A nanobody against a Vibrio GNAT family acetyltransferase

An isoleucine on a helix, set among polar and charged neighbours, marks the site considered here. Around it lie helical lysines and leucines, a phenylalanine on a strand, and a loop carrying phenylalanine, asparagine and glutamate. The target is an acetyltransferase (GNAT) family protein from Vibrio, possibly a single domain of it, and the binder is a nanobody. Nothing was measured in the laboratory: all structures and effects on binding are a model's predictions.

Target sequence: MLIRTEAPADILFIKQLLSSIFSSSEEVSLVTTLRENGRRTLSLVACTDEGEKIGYIMFSPLIVNGEDSHWQVISLVCIDEQYRGQGLATQLVKEGLNSLIEFGYPGCVVADNSSFWQKLGFRHVTLDFSKKLQIFSFNEQPFPQGDLSFGDEFDGLALAQMR

Starting nanobody: QVQLQESGGGLVQAGGSLRLSCAASGSIDDDFISGWYRQAPGKQRELLASIFWGGATYYADSVKDRFTISRDNAKNTVYLQINSLKPEDTAVYYCNSRFFDDDEGLQPYWGQGTQVTVSS

Modelled complex:
């Protein structure tokens, strides 16, 4: 499997992938508006050795108190249904996190309580688990305090889609 | 069960260098995250450098430019090259490595520590 940075030629295949995985068009809209608004920090495509696009991840900035915190949100991560259960989502997330670390970002957040993230080293921000928020602090950098927002692009969505 | 063994510490003159090693025991084929820490007497343990799955590194400001973290995946060993040593670098140096466990996820393990003493 090859993991690489998204290129413009991938956009159609990414739309097809997202549409096949998710039951609504909101995920395609999220990805599209994040690109258009200049809030795509990083996006990666997973490909088979035969060149088939089977996975996607996008990162966008976390806003705290109305300002860019430089922490990154996993906006969406997905793997084609036929390729699930092989650890591919784990590989895609690891590669994305590694790239964020190389670029000097302080950490990453996801709005999901599933054990998948905990196994990757994400942890809950508070003892109130009704909030679906887990973080990975790179090199023990503190999580910013204040009013959190993923941005207007996320309005009306369940946060951090993973399929 | 994973165990970590640090080595390479010792007594060195100011301006000298050491290479610390942290070898993981067992059959470990998975990617892992590692970090080097130090603790001087009466002080809190501090993170010095980290290396992540794809080879990305982090360095604390106090040691960047002097310390280099690296990894040999074939030997499951993480190294810390510590150059231009100063008396204030005297401490016990610890490695921490995090390995994936199918049931428990990414789990931290600590070595026993290796003493570095820098004489003036």
């Amino acid at each position: 499997m090859l993991i690489r940075t998204e290129a413009p030629a991938d956009i159609l295949f990414i739309k097809q992938l997202l549409s096949s995985i998710f039951s609504s068009s909101e995920e395609v809209s999220l990805v599209t508006t994040l690109r258009e608004n200049g809030r795509r920090t990083l996006s990666l495509v997973a490909c088979t050795d035969e060149g088939e696009k089977i996975g996607y991840i996008m990162f966008s900035p976390l806003i705290v108190n109305g300002e860019d915190s430089h922490w990154q949100v996993i906006s969406l991560v997905c793997i084609d249904e036929q390729y699930r259960g092989q650890g591919l989502a784990t590989q895609l997330v690891k590669e994305g996190l590694n790239s964020l670390i190389e670029f000097g970002y302080p950490g990453c957040v996801v709005a999901d309580n599933s054990s998948f993230w905990q196994k990757l080293g994400f942890r809950h921000v508070t003892l109130d688990f009704s909030k679906k928020l887990q973080i990975f602090s790179f090199n023990e950098q503190p999580f910013p305090q204040g009013d959190l927002s993923f941005g207007d692009e996320f309005d009306g969505l369940a946060l951090a889609q993973m399929r | 069960q994973v165990q970590l063994q640090e080595s390479g510490g010792g007594l060195v003159q100011a301006g000298g260098s050491l290479r610390l090693s942290c070898a993981a025991s067992g059959s470990i084929d998975d990617d892992f995250i590692s970090g080097w820490y130090r603790q001087a007497p009466g002080k809190q343990r501090e993170l010095l450098a980290s290396i992540f799955w794809g080879g990305a590194t982090y360095y604390a400001d106090s040691v960047k430019d002097r310390f280099t973290i690296s990894r040999d995946n074939a030997k499951n060993t993480v190294y810390l090259q510590i150059n231009s040593l100063k008396p204030e670098d005297t401490a016990v140096y610890y490695c921490n490595s995090r390995f994936f466990d199918d049931d428990e996820g990414l789990q931290p393990y600590w070595g026993q520590g290796t003493q570095v003493t820098v004489s003036s």

Residues are numbered sequentially along each chain, not by an antibody scheme. At the start, the binder's CDR2 covers that isoleucine, target I101, with F52 and A56, while W53 lies against target K94, L97 and F136. Framework residues Y37 and L47 meet the target loop at E140 and N139, respectively, and CDR3 runs past target K119. Each trial mutates the reference, meaning the best design so far, and is compared with it.

1. F100K and L106E put charges at two hydrophobic positions in CDR3. F100 rests against target K119, while L106 forms a backbone-to-backbone hydrogen bond with that lysine and touches target L120 and G121. The variant is a poorer predicted binder than the starting design, which remains the reference. The model cannot place it on the target with confidence. Loss of nonpolar packing is a plausible cause, but the effects of the two mutations cannot be separated.

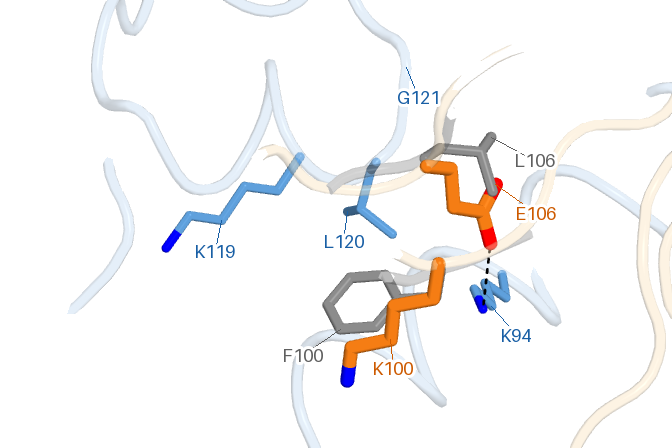
L106E and F100K near target K94, K119, L120 and G121, with old side chains in gray, new ones in orange and target residues in blue. The close-ups each come from a single predicted structure, whose polar contacts are dashed; the description keeps to bonds found in a majority of the models.

2. D29S alters a CDR1 residue with no lasting target contact, and G105W replaces a CDR3 glycine that only grazes target K119. The pair scores far above the reference, and both mutations are carried forward. S29 stays out of the interface, whereas W105 lies against target S115, Q118 and K119. Binder F100 also shifts from target K119 to K94 and L120. The broad indole ring probably helps by covering helical surface that glycine leaves bare, although a contribution from D29S is not excluded.

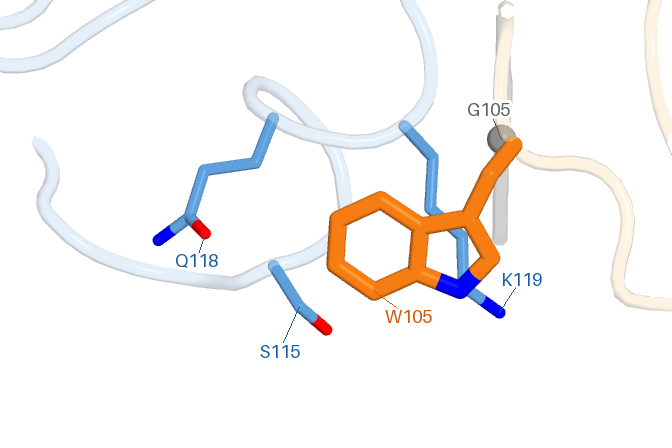
G105W beside target S115, Q118 and K119.

3. F52T puts a small polar side chain in place of a CDR2 phenylalanine that, in the current reference, contacts target I101, F136 and N139. The result is a far poorer predicted binder and is dropped. No reliable binding arrangement emerges. Threonine is presumably too short and too polar to span the hydrophobic surface between the target's helix and strand.

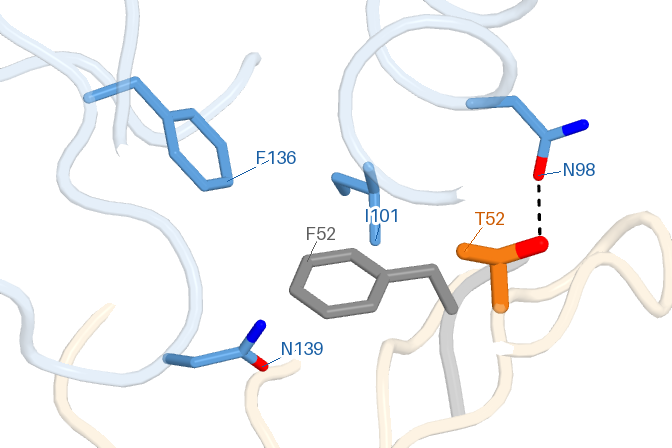
F52T with target N98, I101, F136 and N139.

4. D31Q and W105N introduce neutral amides into two loops. D31 in CDR1 forms a salt bridge with target K94, and W105 covers target S115, Q118 and K119. This variant scores far below the reference and is set aside. Q31 holds no steady contact, N105 reaches only K119, and binder W53 parts from target F136. New packing by binder F32 on target K94 and binder L47 on target E140 does not make up the difference. The lost charge pair, the lost ring surface or both could be responsible.

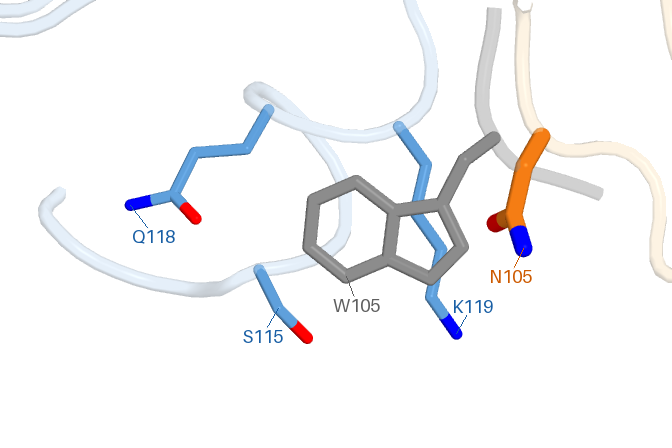
W105N alongside target S115, Q118 and K119.

5. F52L and A56N both fall in CDR2, where F52 touches target I101, F136 and N139, and A56 sits against target I101 and E102. Together they give a far poorer predicted binder, and neither is kept. Yet contacts are plentiful. L52 meets target L97, N98, I101 and F138, while N56 hydrogen bonds to target E102 and the backbone of N98. Leucine does miss F136, and asparagine may pay a price for shedding water beside I101. New hydrogen bonds need not offset such costs.

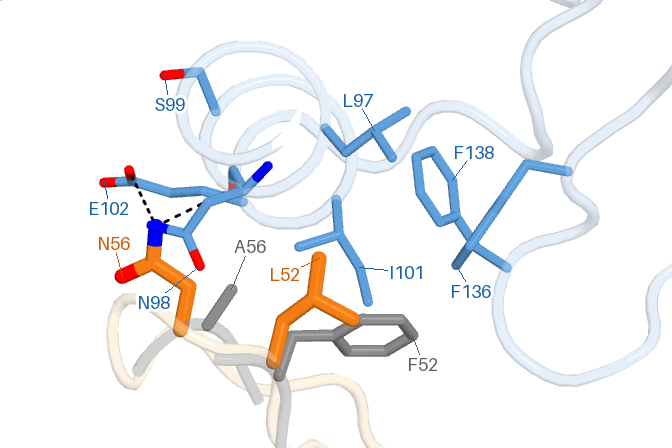
F52L and A56N among target L97, N98, I101, E102, F136 and F138.

6. G54W adds a large side chain to a CDR2 glycine whose backbone hydrogen bonds to target N98. It scores far below the reference, so the glycine stays. The model finds no dependable placement for the variant. There may be too little room for an indole beside the helix, or the loop may rely on a backbone shape that glycine adopts most easily.

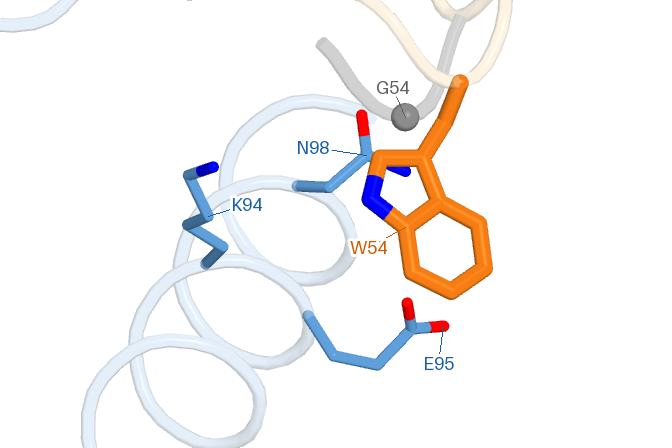
G54W, laid onto the earlier design's pose, near target K94, E95 and N98.

7. S34A removes a hydroxyl from a CDR1 residue that has no persistent contact with the target. The variant scores about level with the reference and is not adopted. A34 likewise stays clear of the target, and binder F100 loses its contact with target K94. Neither that contact nor the hydroxyl appears to matter much in this setting.

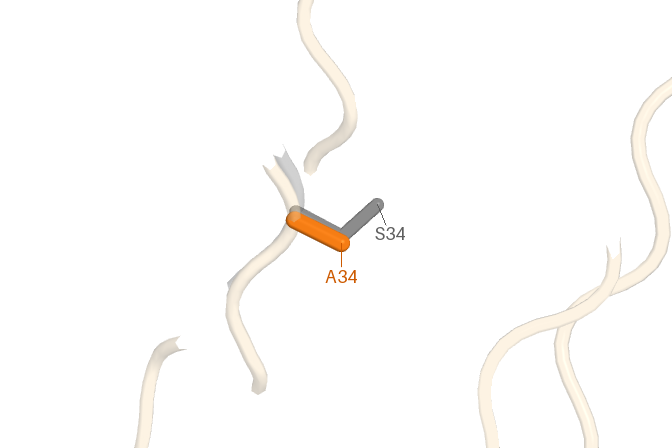
S34A, with no target residue near enough to be drawn.

8. Y58I exchanges a CDR2 tyrosine, which leans on target N139, for a branched aliphatic residue. This is a better predicted binder and becomes the reference. I58 keeps the N139 contact and also reaches target I101 and F138. Nearby, binder L47 gains target E140 and binder F52 releases N139. The likely benefit is that a compact nonpolar side chain fits against the hydrophobic patch where the tyrosine met only its polar rim.

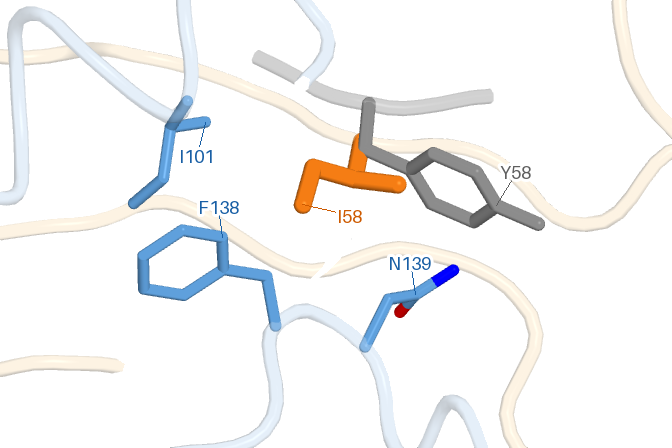
Y58I next to target I101, F138 and N139.

9. F32Y, F52W and D102E change one residue in each CDR. F52 now rests on target I101 and F136, while binder F32 and D102 have no stable target contact. The combination scores above the reference, and all three mutations are retained. W52 holds I101 and F136 and extends to target F138, whereas the binder's Y32 and E102 remain uninvolved. Fuller coverage of the patch by a larger ring is the simplest explanation, though this trial does not isolate it.

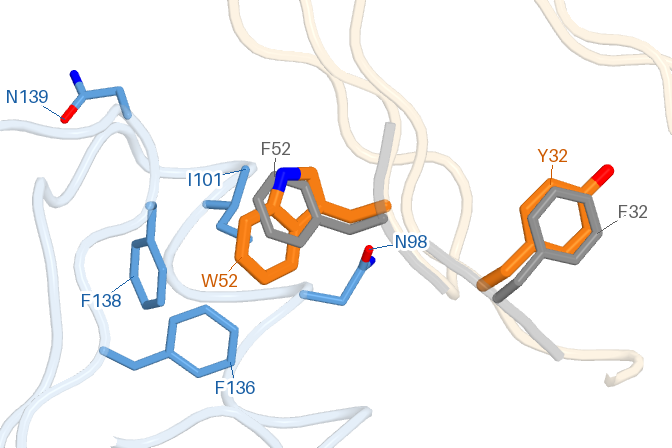
F52W and F32Y, with target N98, I101, F136, F138 and N139.

10. W53M, G54S and G55H rewrite a continuous stretch of CDR2. W53 lies on target K94 and L97, the G54 backbone hydrogen bonds to target N98, and G55 just brushes the same asparagine. A far poorer predicted binder results, leaving the reference unchanged. Its position on the target is too uncertain to interpret. Removing an aromatic surface and restricting two flexible backbone positions could each contribute.

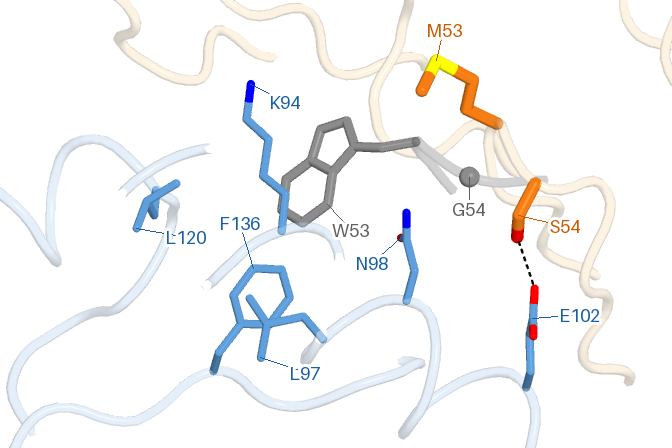
W53M and G54S near target K94, L97, N98, E102, L120 and F136.

11. G54T and T57V replace the glycine whose backbone bonds to target N98 and a threonine in marginal contact with target I101. The variant scores below the reference and is not carried forward. T54 still hydrogen bonds to N98, and V57 makes no consistent contact. These small differences do not readily explain the result. A preference for glycine at 54 would fit all three substitutions tried there, although only G54W was tested alone.

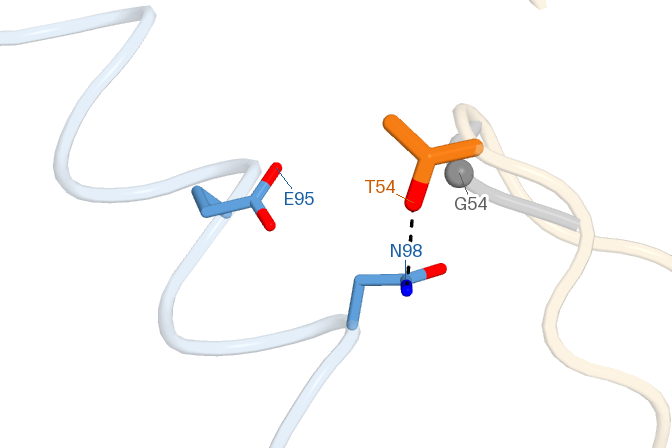
G54T beside target E95 and N98.

12. W53Q, A56N and R98V span CDR2 and CDR3. W53 contacts target K94 and L97. A56 nestles against target N98, I101 and E102, with a hydrogen bond from its backbone to N98, and the binder's R98 skims target F136. The triple mutant is a far poorer predicted binder and is discarded. The model settles on no convincing complex. As in trials 5 and 10, replacing A56 or W53 accompanies a large decline, which suggests that their nonpolar packing matters, but neither is ever changed alone.

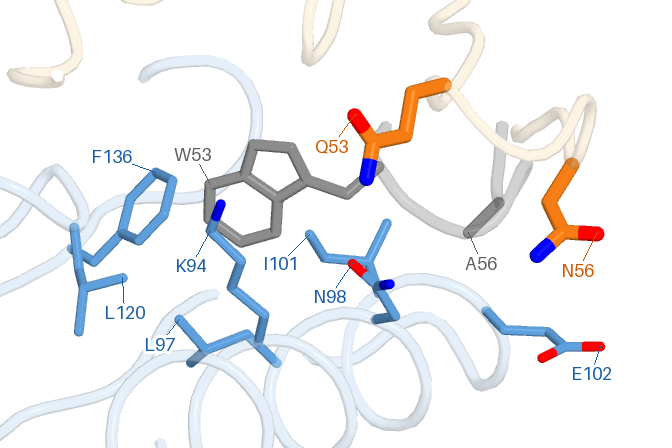
W53Q and A56N among target K94, L97, N98, I101, E102, L120 and F136.

13. E104W places a tryptophan in CDR3 where glutamate makes only glancing contact with target K119. It scores below the reference, and E104 is retained. W104 engages the lysine no more closely, while binder D31 gains some packing against target K94. The contacts leave the decline unexplained. Unlike its neighbour at 105, this ring finds almost no target surface to cover.

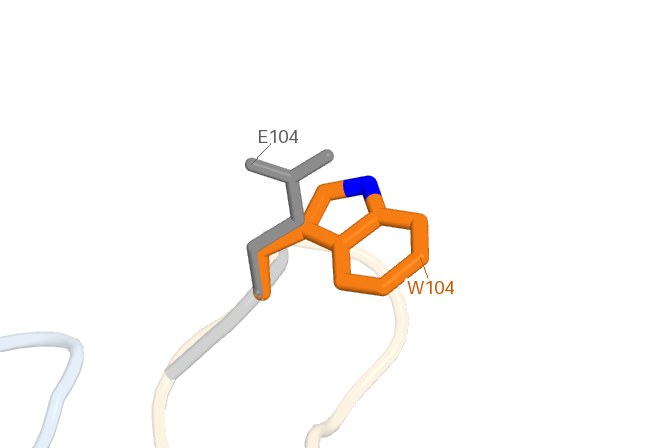
E104W, with no target residue within drawing range.

14. D103E and L106R alter CDR3 residues that both make backbone hydrogen bonds to target K119, with L106 also resting on target L120. The variant is a far poorer predicted binder, and the reference stands. R106 has no steady partner, and the loop appears to slip. Binder E103 and F100 now reach target T90, while W105 takes over the backbone pairing with K119 and leaves S115 and Q118. Even binder A56, in CDR2, loses its hydrogen bond to target N98. Together with trial 1, this suggests that either charge is ill suited to position 106, though both trials include a second mutation.

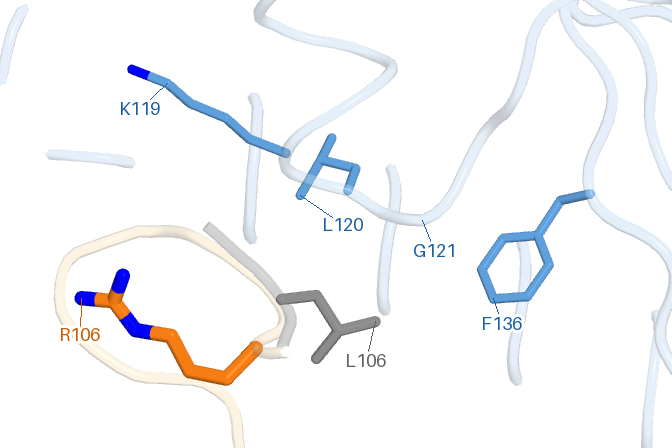
L106R with target K119, L120, G121 and F136.

15. W52M substitutes a flexible thioether for the indole that spans target I101, F136 and F138. This single mutation scores far below the reference and is not kept. M52 retains I101 and F136 but loses F138. A new hydrogen bond from binder S50 to target N139 and renewed packing of binder W53 on F136 fail to compensate. Taken with the threonine and leucine variants, the result implies that position 52 needs a broad aromatic face as well as hydrophobicity.

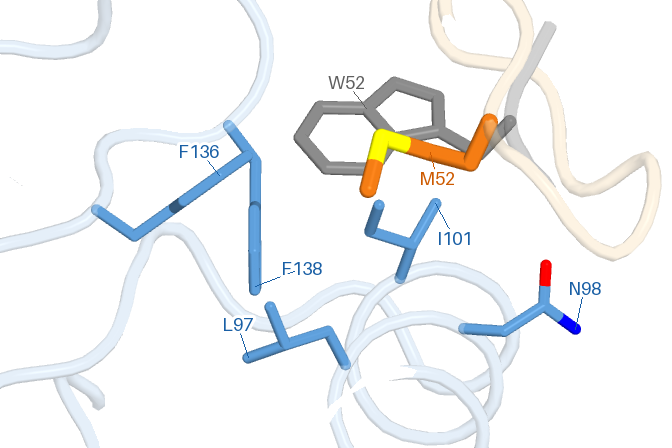
W52M near target L97, N98, I101, F136 and F138.

The best design overall is the one from trial 9, carrying D29S, F32Y, F52W, Y58I, D102E and G105W. It is a far better predicted binder than the starting nanobody, and its interface is modelled with confidence.

Final nanobody: QVQLQESGGGLVQAGGSLRLSCAASGSISDDYISGWYRQAPGKQRELLASIWWGGATIYADSVKDRFTISRDNAKNTVYLQINSLKPEDTAVYYCNSRFFDEDEWLQPYWGQGTQVTVSS

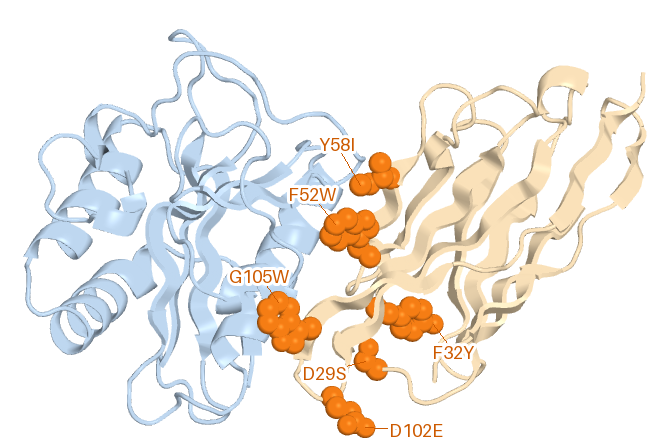
The whole final complex, with the target in pale blue, the binder in pale orange and the side chains that differ from the start as orange spheres.

The predictions favor a binder that covers target I101, F136 and F138 with a large aromatic residue at 52, supported by a branched aliphatic one at 58. Along the target helix from K94 to E102, they favor keeping tryptophan at binder position 53, glycine at 54 and alanine at 56, the last two offering backbone hydrogen bonds to target N98. Binder D31 pairs with target K94, and the untested framework residues Y37 and L47 hold the target loop at N139 and E140.

In CDR3, the favored pattern is tryptophan at 105 against target S115, Q118 and K119, nonpolar residues at 100 and 106 against target L120, and backbone hydrogen bonds from 103 and 106 to K119. These preferences rest on combined mutations. The clearest things to avoid, each shown by single mutations, are a nonaromatic residue at 52 and tryptophan at 54 or 104. With less certainty, the predictions also disfavor charges at 100 and 106, and polar replacements for the packing residues at 53, 56 and 105.